# Substitutions in a minibinder against a Bacteroidales PIN domain

The target is a PIN domain-containing protein from Bacteroidales.

Target sequence: MTTDVDSLNRDVLSLLEEPDALLYMSAESVRELIVAYRNKGLCSKRWKSIEEMVVAIENDFYVKILPLKKEHMKTYAKMEMNEAQGHKDSSDHVIIAHAITEHLPLISSDTRFEFYRNQGLDLIFNRK

Starting binder sequence: VPPPPRYLFSDDRHDGGPGFFDLILILAAELDEEDHRRLRAAAADDPEGRRYARRLMRRAEEAL

A model of the two together, with the target as the first chain:
Amino acid sequence: MTTDVDSLNRDVLSLLEEPDALLYMSAESVRELIVAYRNKGLCSKRWKSIEEMVVAIENDFYVKILPLKKEHMKTYAKMEMNEAQGHKDSSDHVIIAHAITEHLPLISSDTRFEFYRNQGLDLIFNRK
Amino acid sequence: VPPPPRYLFSDDRHDGGPGFFDLILILAAELDEEDHRRLRAAAADDPEGRRYARRLMRRAEEAL
Repeated sequence: MTTDVDSLNRDVLSLLEEPDALLYMSAESVRELIVAYRNKGLCSKRWKSIEEMVVAIENDFYVKILPLKKEHMKTYAKMEMNEAQGHKDSSDHVIIAHAITEHLPLISSDTRFEFYRNQGLDLIFNRK
Repeated sequence: VPPPPRYLFSDDRHDGGPGFFDLILILAAELDEEDHRRLRAAAADDPEGRRYARRLMRRAEEAL
């Protein structure tokens, strides 16, 4: 835990207000959205199909979907997982590997992601 | 001119609840035509069209 003299808390909302910022999500996050849609955890009257929902991510929300490739899987295969804090979510692990491989800052509010900084994760911690 | 900042967002799913991207899609799906028009009109004072999407993302982040 950092001391109370932490760097200035960065407001993620201010990052969203940067009009030139390029926002990405992993294809793994899209896979999870598809699962949520199929399980009716994400009900929508706005899209007529799962495919239409996926197309909307880039077209309506201007978030680029990053593909998963062999190099991302190699990073994932080498990762040490945060077992001490019970971080067992494999989708999280894939997303972290994606960020490490692409050298992209990853925005997250999950304190368990701090563990991965020494493996190359550039974490922008979203303190709520 | 510095290159634009680039960010990858985790969806931050916890305890089986909806994540950031789930909330964005839920909010977008629940807009009727009047609410949609109102959000687009508020973003029209913004010269870049992405700000409408960013305001919806802001609401999702605040609800997370």

All structures and binding outcomes here are computational predictions, and none comes from an experiment.

## Trial 1: F21→L/E48→S/L64→V

The thing to know about F21→L/E48→S/L64→V is that it weakens the predicted interaction with the target. In the starting binder, F21 on helix 1 lies against target M25, S29 and L33, the terminal L64 rests on target K128, and E48 on helix 3 has no steady partner. The variant cannot be placed reliably, so there are no new contacts to show which substitution is responsible. The starting design remains the current lead.

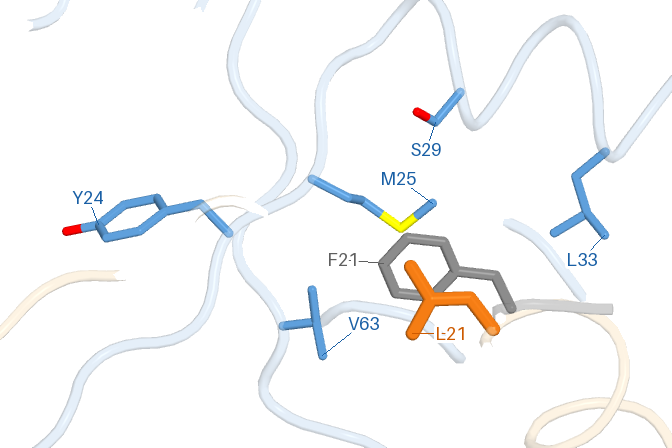
F21→L near target M25, S29 and L33, with the old side chain gray, the new one orange and target residues blue. These views use one predicted model apiece and draw its polar contacts as dashes; the text counts only contacts that most of the models share.

## Trial 2: H36→V/L39→V

Summary for H36→V/L39→V: a predicted setback. Both positions are on binder helix 2, where H36 leans on target R46 and hydrogen-bonds to it, while L39 makes no lasting target contact. A valine side chain cannot supply that hydrogen bond, and β-branched residues suit helices poorly. Either could matter, but the variant's binding mode is too uncertain to tell, and both substitutions are dropped.

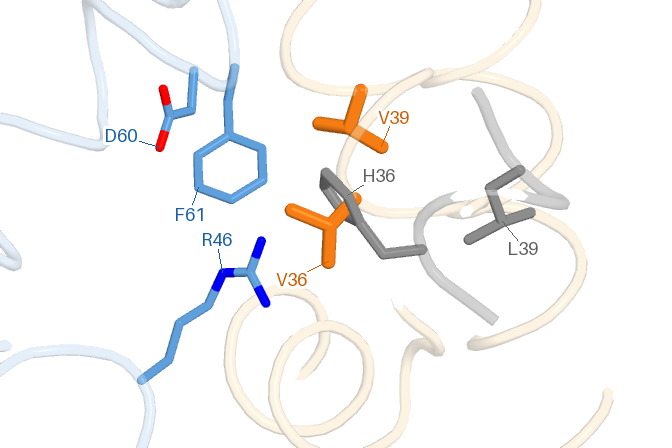
H36→V/L39→V laid onto the earlier design's pose, near target R46, D60 and F61.

## Trial 3: L8→Y

Introducing L8→Y into the binder sharply lowers its predicted affinity. Binder L8 sits on the short strand, its backbone hydrogen-bonded to target P105 and I107 and its side chain tucked among target Y24, M25, A99, L104 and L106. With tyrosine, no dependable complex emerges. My inference is that this largely hydrophobic pocket accommodates leucine but not a longer, rigid ring tipped with a hydroxyl. Leucine stays.

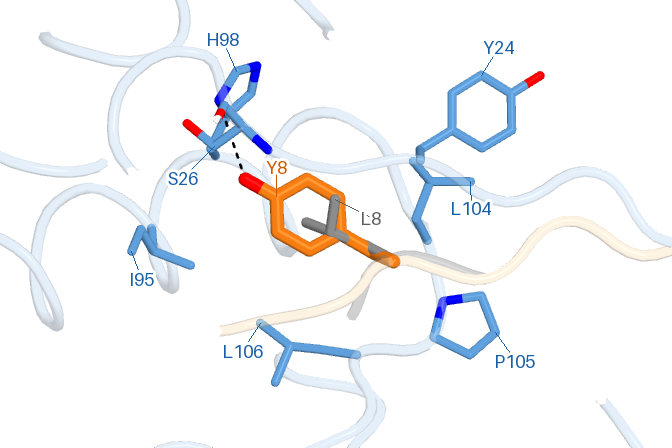
L8→Y among target Y24, I95, H98, L104 and L106.

## Trial 4: F9→L/I24→M/A44→P

The binder with F9→L/I24→M/A44→P is expected to bind more avidly than the current lead. Just past the strand, binder F9 touches target L16, L23 and I107; leucine instead meets target L23 and V63, keeping the backbone hydrogen bond to target Y24. On helix 1, methionine takes over isoleucine's contact with target F61, and the new loop proline grazes target E58, N59 and Y62.

The whole binder shifts, bringing its L27 onto target F61 and its E33 into a salt bridge with target R46, while its S10 loses a backbone bond to target I107. The credit cannot be divided here, and all three substitutions go into the new lead.

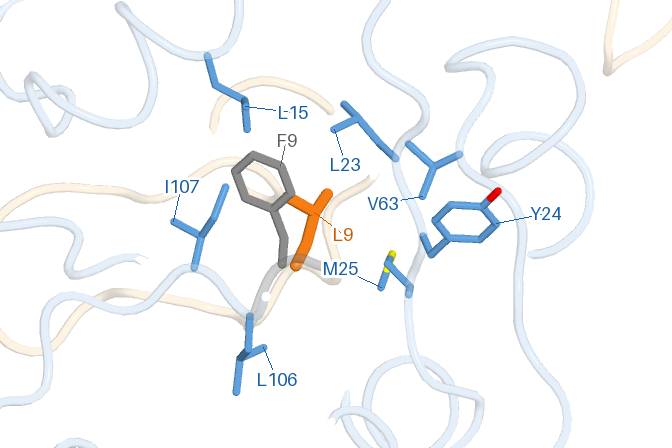
F9→L near target L23, Y24, V63 and I107.

## Trial 5: R6→L/L25→M/R58→M

Predicted binding by the R6→L/L25→M/R58→M variant trails that of the current lead. On the strand, leucine covers the same target L22, Y24 and L104 as arginine. Binder position 25 keeps target W47 and trades target Y37 for L33, M53 and F61, while position 58 on helix 3 goes from brushing target L16 to resting on L16 and E17.

Locally that looks like richer packing, but the binder moves, separating its L27, E33 and H36 from target F61, R46 and D60, respectively. Those losses may outweigh the gains. The variant is set aside.

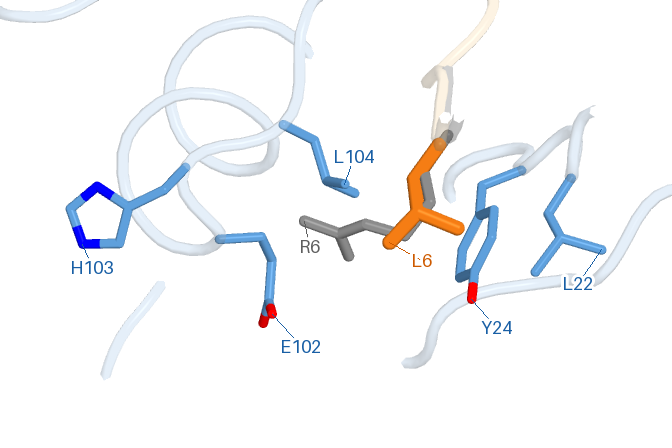
R6→L beside target L22, Y24 and L104.

## Trial 6: R6→I/F21→R/A43→Y

The main point about R6→I/F21→R/A43→Y is that it greatly weakens the modelled interaction. In the current lead, binder R6 lies across target L22, Y24 and L104, binder F21 meets target L33, and binder A43, in a loop, skims target Y62. The variant has no trustworthy placement. Putting a charge beside target L33 could be costly, though the other substitutions may be just as responsible. None is kept.

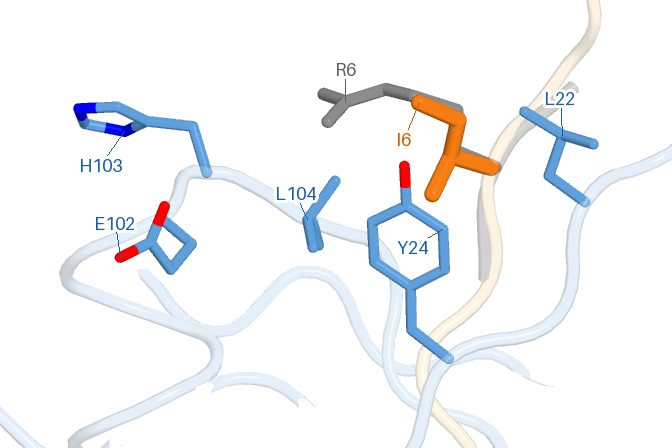
R6→I beside target L22, Y24 and L104.

## Trial 7: L27→T

Summary for L27→T: a predicted improvement. This helix 1 position sits against target F61 both before and after, so the contacts do not explain the gain. Threonine is smaller and more polar, and may suit a partly exposed site while still offering the ring a methyl group. It joins the current lead.

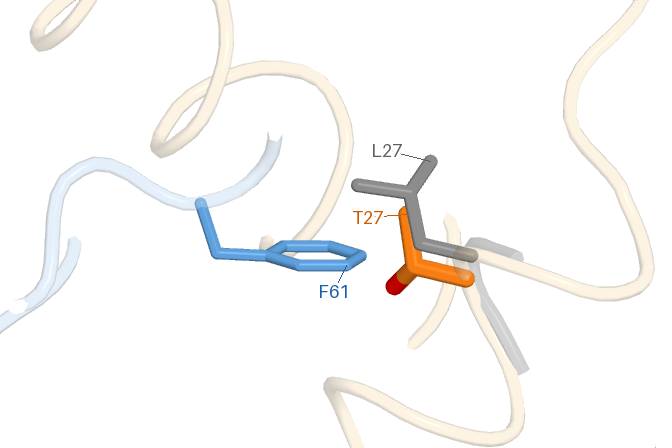
L27→T next to target F61.

## Trial 8: P4→E/L9→R

Introducing P4→E/L9→R lowers the binder's computed affinity. Near the N terminus, glutamate keeps proline's contact with target L22 but also comes against target D20, a like charge. Arginine at binder position 9 retains target L23 and the backbone bond to target Y24, yet loses the contact leucine now makes with target L15. A charge in that hydrophobic patch is a plausible penalty, although its effect cannot be separated from the glutamate's. The current lead stands.

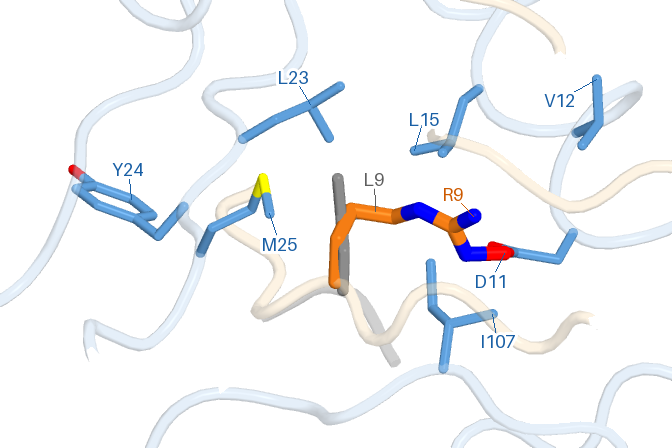
L9→R near target L15, L23 and Y24.

## Trial 9: S10→I/F21→S

With S10→I/F21→S, the binder is predicted to hold the target more avidly than the current lead does. Binder S10, in the loop after the strand, only brushes the target, whereas isoleucine settles against target D92, I95, L106 and F113. Serine at position 21 gives up phenylalanine's packing with target M25, S29 and L33, leaving a glancing touch on the last.

Elsewhere, binder G16 gains a backbone hydrogen bond to target N9, and binder P18 reaches target D4. Filling a mostly hydrophobic site is an attractive explanation, but removing the ring may also help the loop rearrange. Both substitutions are carried forward.

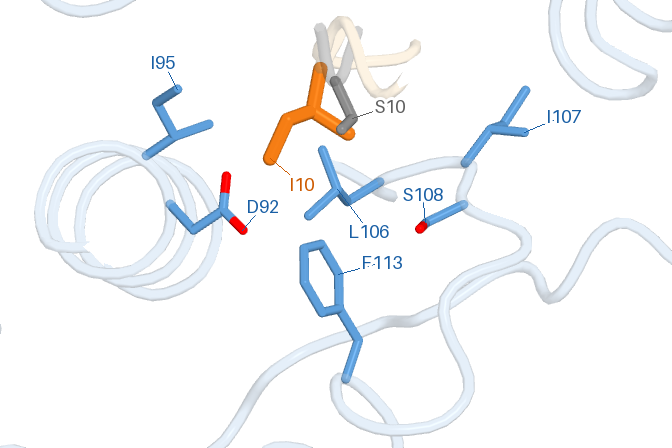
S10→I among target D92, I95, L106 and F113.

## Trial 10: F20→I

Modelled binding by the F20→I variant falls short of the current lead's. Binder F20, on helix 1, nestles against target V12, L23 and V63, while isoleucine only just reaches target V12 and M25. Binder G16 and P18 also lose contacts with the target's N-terminal segment, and new hydrogen bonds from binder D12 to target S109 apparently do not compensate. The ring's reach seems to matter, and phenylalanine is retained.

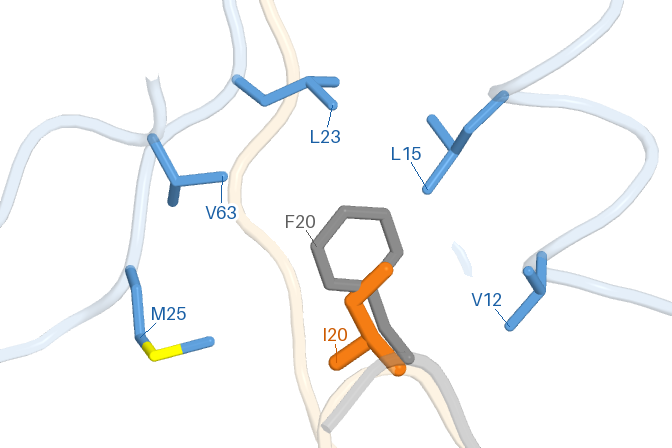
F20→I near target V12, L23, M25 and V63.

## Trial 11: L8→Y/R13→F/L39→V

The thing to know about L8→Y/R13→F/L39→V is that it severely weakens the predicted interaction. Tyrosine leaves the pocket used by binder L8 and takes the site normally held by binder Y7, among target L15, A21, L23, P105, I107 and I124. In effect, the strand slips by one residue, which fits the idea that tyrosine does not suit the leucine's pocket.

Binder position 13 has no stable partner before or after, and position 39 keeps its contacts with target D60 and Y62. Since L8→Y alone is so damaging in trial 3, it is the likeliest cause. The current lead is unchanged.

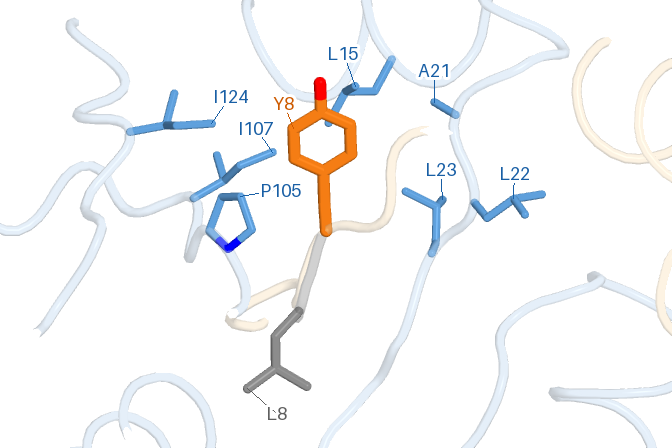
L8→Y with target L15, A21, L23, P105, I107 and I124.

## Trial 12: E61→A

Summary for E61→A: a neutral change in predicted binding. Binder E61 on helix 3 lies along target L8, L13 and L16, and alanine keeps only faint contact with target L8 and L16. Some packing by binder P18 and F20 also goes, at no evident cost. The glutamate side chain seems dispensable, but with nothing gained, the current lead keeps it.

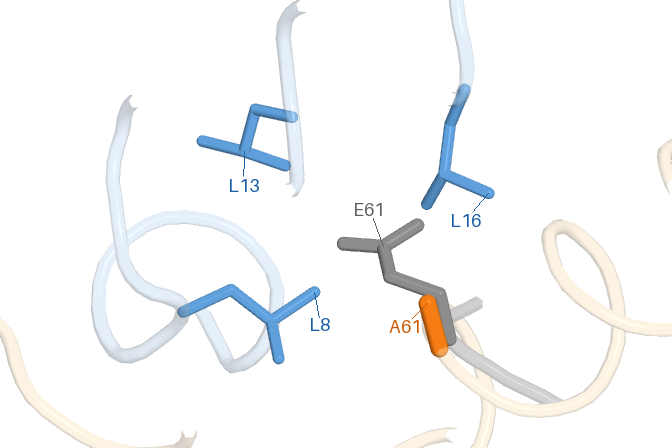
E61→A beside target L8, L13 and L16.

## Trial 13: L64→F

Introducing L64→F leaves the predicted affinity about where it is. The binder's terminal leucine touches target L8, whereas phenylalanine finds no consistent partner. Other contacts reshuffle, with binder M24 gaining target W47 and binder I10 losing target D92, for example. The chain end probably contributes little, and the substitution is not adopted.

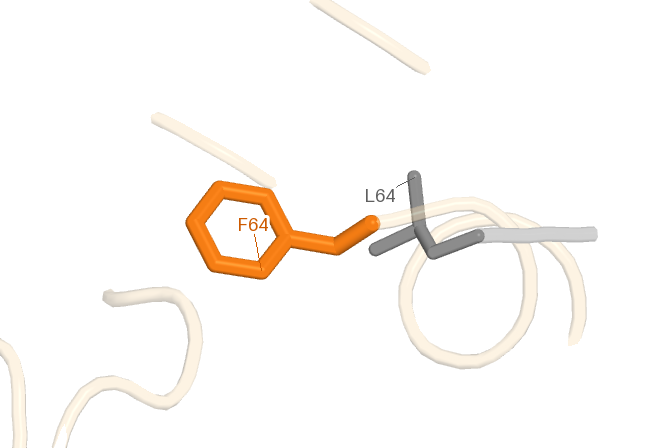
L64→F with the old binder laid onto the new pose and no target residue close enough to draw.

## Trial 14: A43→D/P47→V

The binder with A43→D/P47→V is expected to bind less avidly than the current lead. Loop position 43 skims target Y62 with either side chain, and position 47 on helix 3 has no regular target contact in either design. Binder D45 gains a salt bridge to target K64, but binder G16, P18 and R58 lose contacts with target N9, D4 and L16, respectively. Nothing at the substituted sites explains the result, so the effect may be indirect. The pair is discarded.

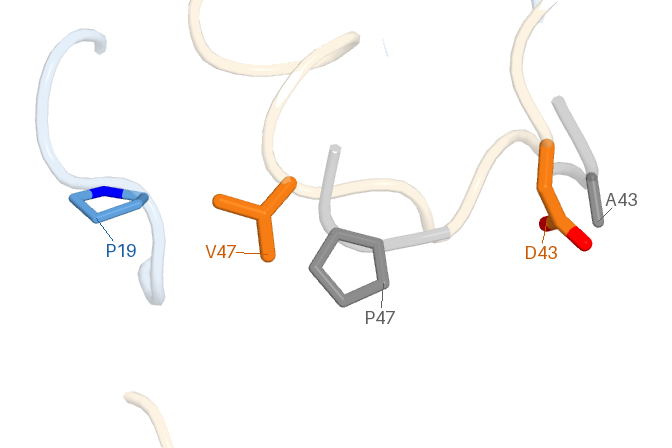
A43→D/P47→V with target P19.

## Trial 15: L31→T/D32→S/A53→S

Computed binding by the L31→T/D32→S/A53→S variant lags behind the current lead's. In the loop after helix 1, threonine preserves the backbone hydrogen bond to target R46 but loses leucine's packing against it, and position 32 remains at the fringe of that arginine. On helix 3, serine keeps target Y62 and bonds to the backbone of target D60, giving up alanine's contact with target F61. Trading nonpolar packing for a hydrogen bond may be a poor exchange here. None of the three goes forward.

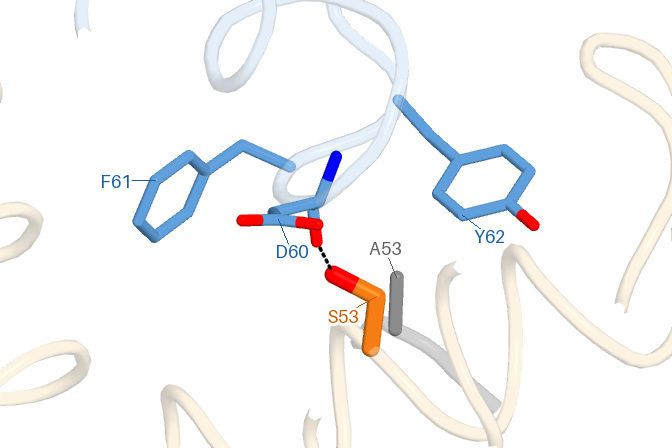
A53→S beside target D60, F61 and Y62.

## Trial 16: L9→F

What matters about L9→F is that it weakens the modelled interaction. Restoring the starting phenylalanine keeps leucine's contacts with target L15, L23 and V63 and adds packing against target Y24 and M25. However, binder L8 loses target H98, binder I10 loses target D92, and binder G16 loses its bond to target N9. I read this as a bulky ring displacing its neighbors. Leucine stays, and the result suggests that it contributes to the gain in trial 4.

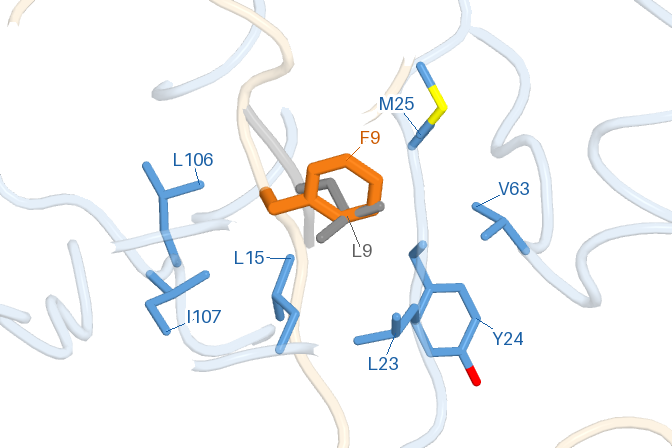
L9→F among target L15, L23, Y24, M25 and V63.

## Trial 17: H36→Y/P44→A

Summary for H36→Y/P44→A: a large predicted setback. Binder H36 hydrogen-bonds to target R46 and D60; tyrosine still leans on that arginine but bonds to target W47 and D60 instead. Alanine in the loop loses proline's light touches on target E58 and N59, and binder G16 and P18 again lose contacts near the target's N terminus. Altered hydrogen bonding or a looser loop could contribute, though the local changes look modest for so large a drop. Neither substitution is retained.

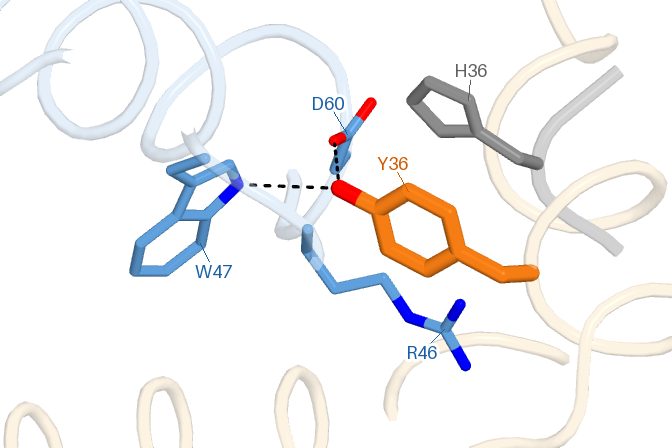
H36→Y near target R46, W47 and D60.

## Trial 18: R6→E/G16→Y/A53→K

Introducing R6→E/G16→Y/A53→K lowers the predicted affinity steeply. The substitutions reverse the charge lying over target L22, Y24 and L104, add a ring to the loop glycine that bonds to target N9, and put a long, charged side chain where alanine meets target F61 and Y62. Any of these could be disruptive, and without a credible model of the complex I cannot choose among them. The current lead stays.

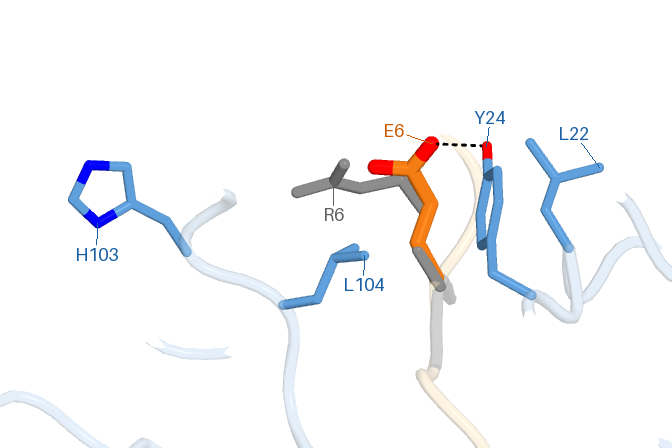
R6→E beside target L22, Y24, H103 and L104.

## The best design

The best design comes from trial 9. It carries F9→L/S10→I/F21→S/I24→M/L27→T/A44→P, has a confidently modelled interface, and is predicted to bind far better than the starting design.

Final binder sequence: VPPPPRYLLIDDRHDGGPGFSDLMLITAAELDEEDHRRLRAAAPDDPEGRRYARRLMRRAEEAL

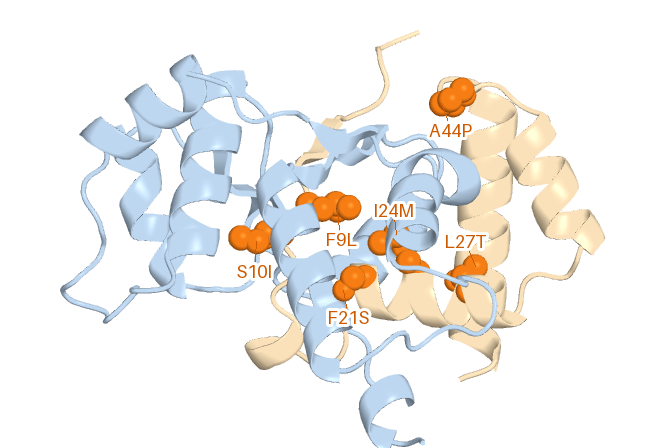
The final complex, with the target pale blue, the binder pale orange and side chains that differ from the start as orange spheres.

## What this target wants from a binder

The predictions favor a short strand held in register by backbone hydrogen bonds to target L22, Y24 and P105, with hydrophobic side chains sized to their sites. Binder Y7 occupies a broad site that includes target L15, L23 and I107. Binder positions 8 and 9 both prefer leucine to the aromatic residues tried. Isoleucine at 10 reaches target I95, L106 and F113, although its benefit is seen only together with serine at 21.

On helix 1, the predictions favor phenylalanine over isoleucine at 20, against target V12, L23 and V63, and threonine over leucine at 27. Binder M24, A53 and M57 join that threonine around target F61. Binder H36 supplies hydrogen bonds to target R46 and D60, and binder G16 and P18 engage the target's N-terminal segment. These residues and binder P44 are sensible to keep, though none is tested alone, and the G16 bond can disappear without a predicted penalty. Binder positions 61 and 64 tolerate the changes tried.

Above all, the predictions argue against tyrosine at binder position 8. Less directly, they disfavor new charges against the hydrophobic surfaces at binder positions 9, 21 and 53. They also caution against judging a substitution by its own contacts, since extra local packing can accompany losses elsewhere and weaker predicted binding.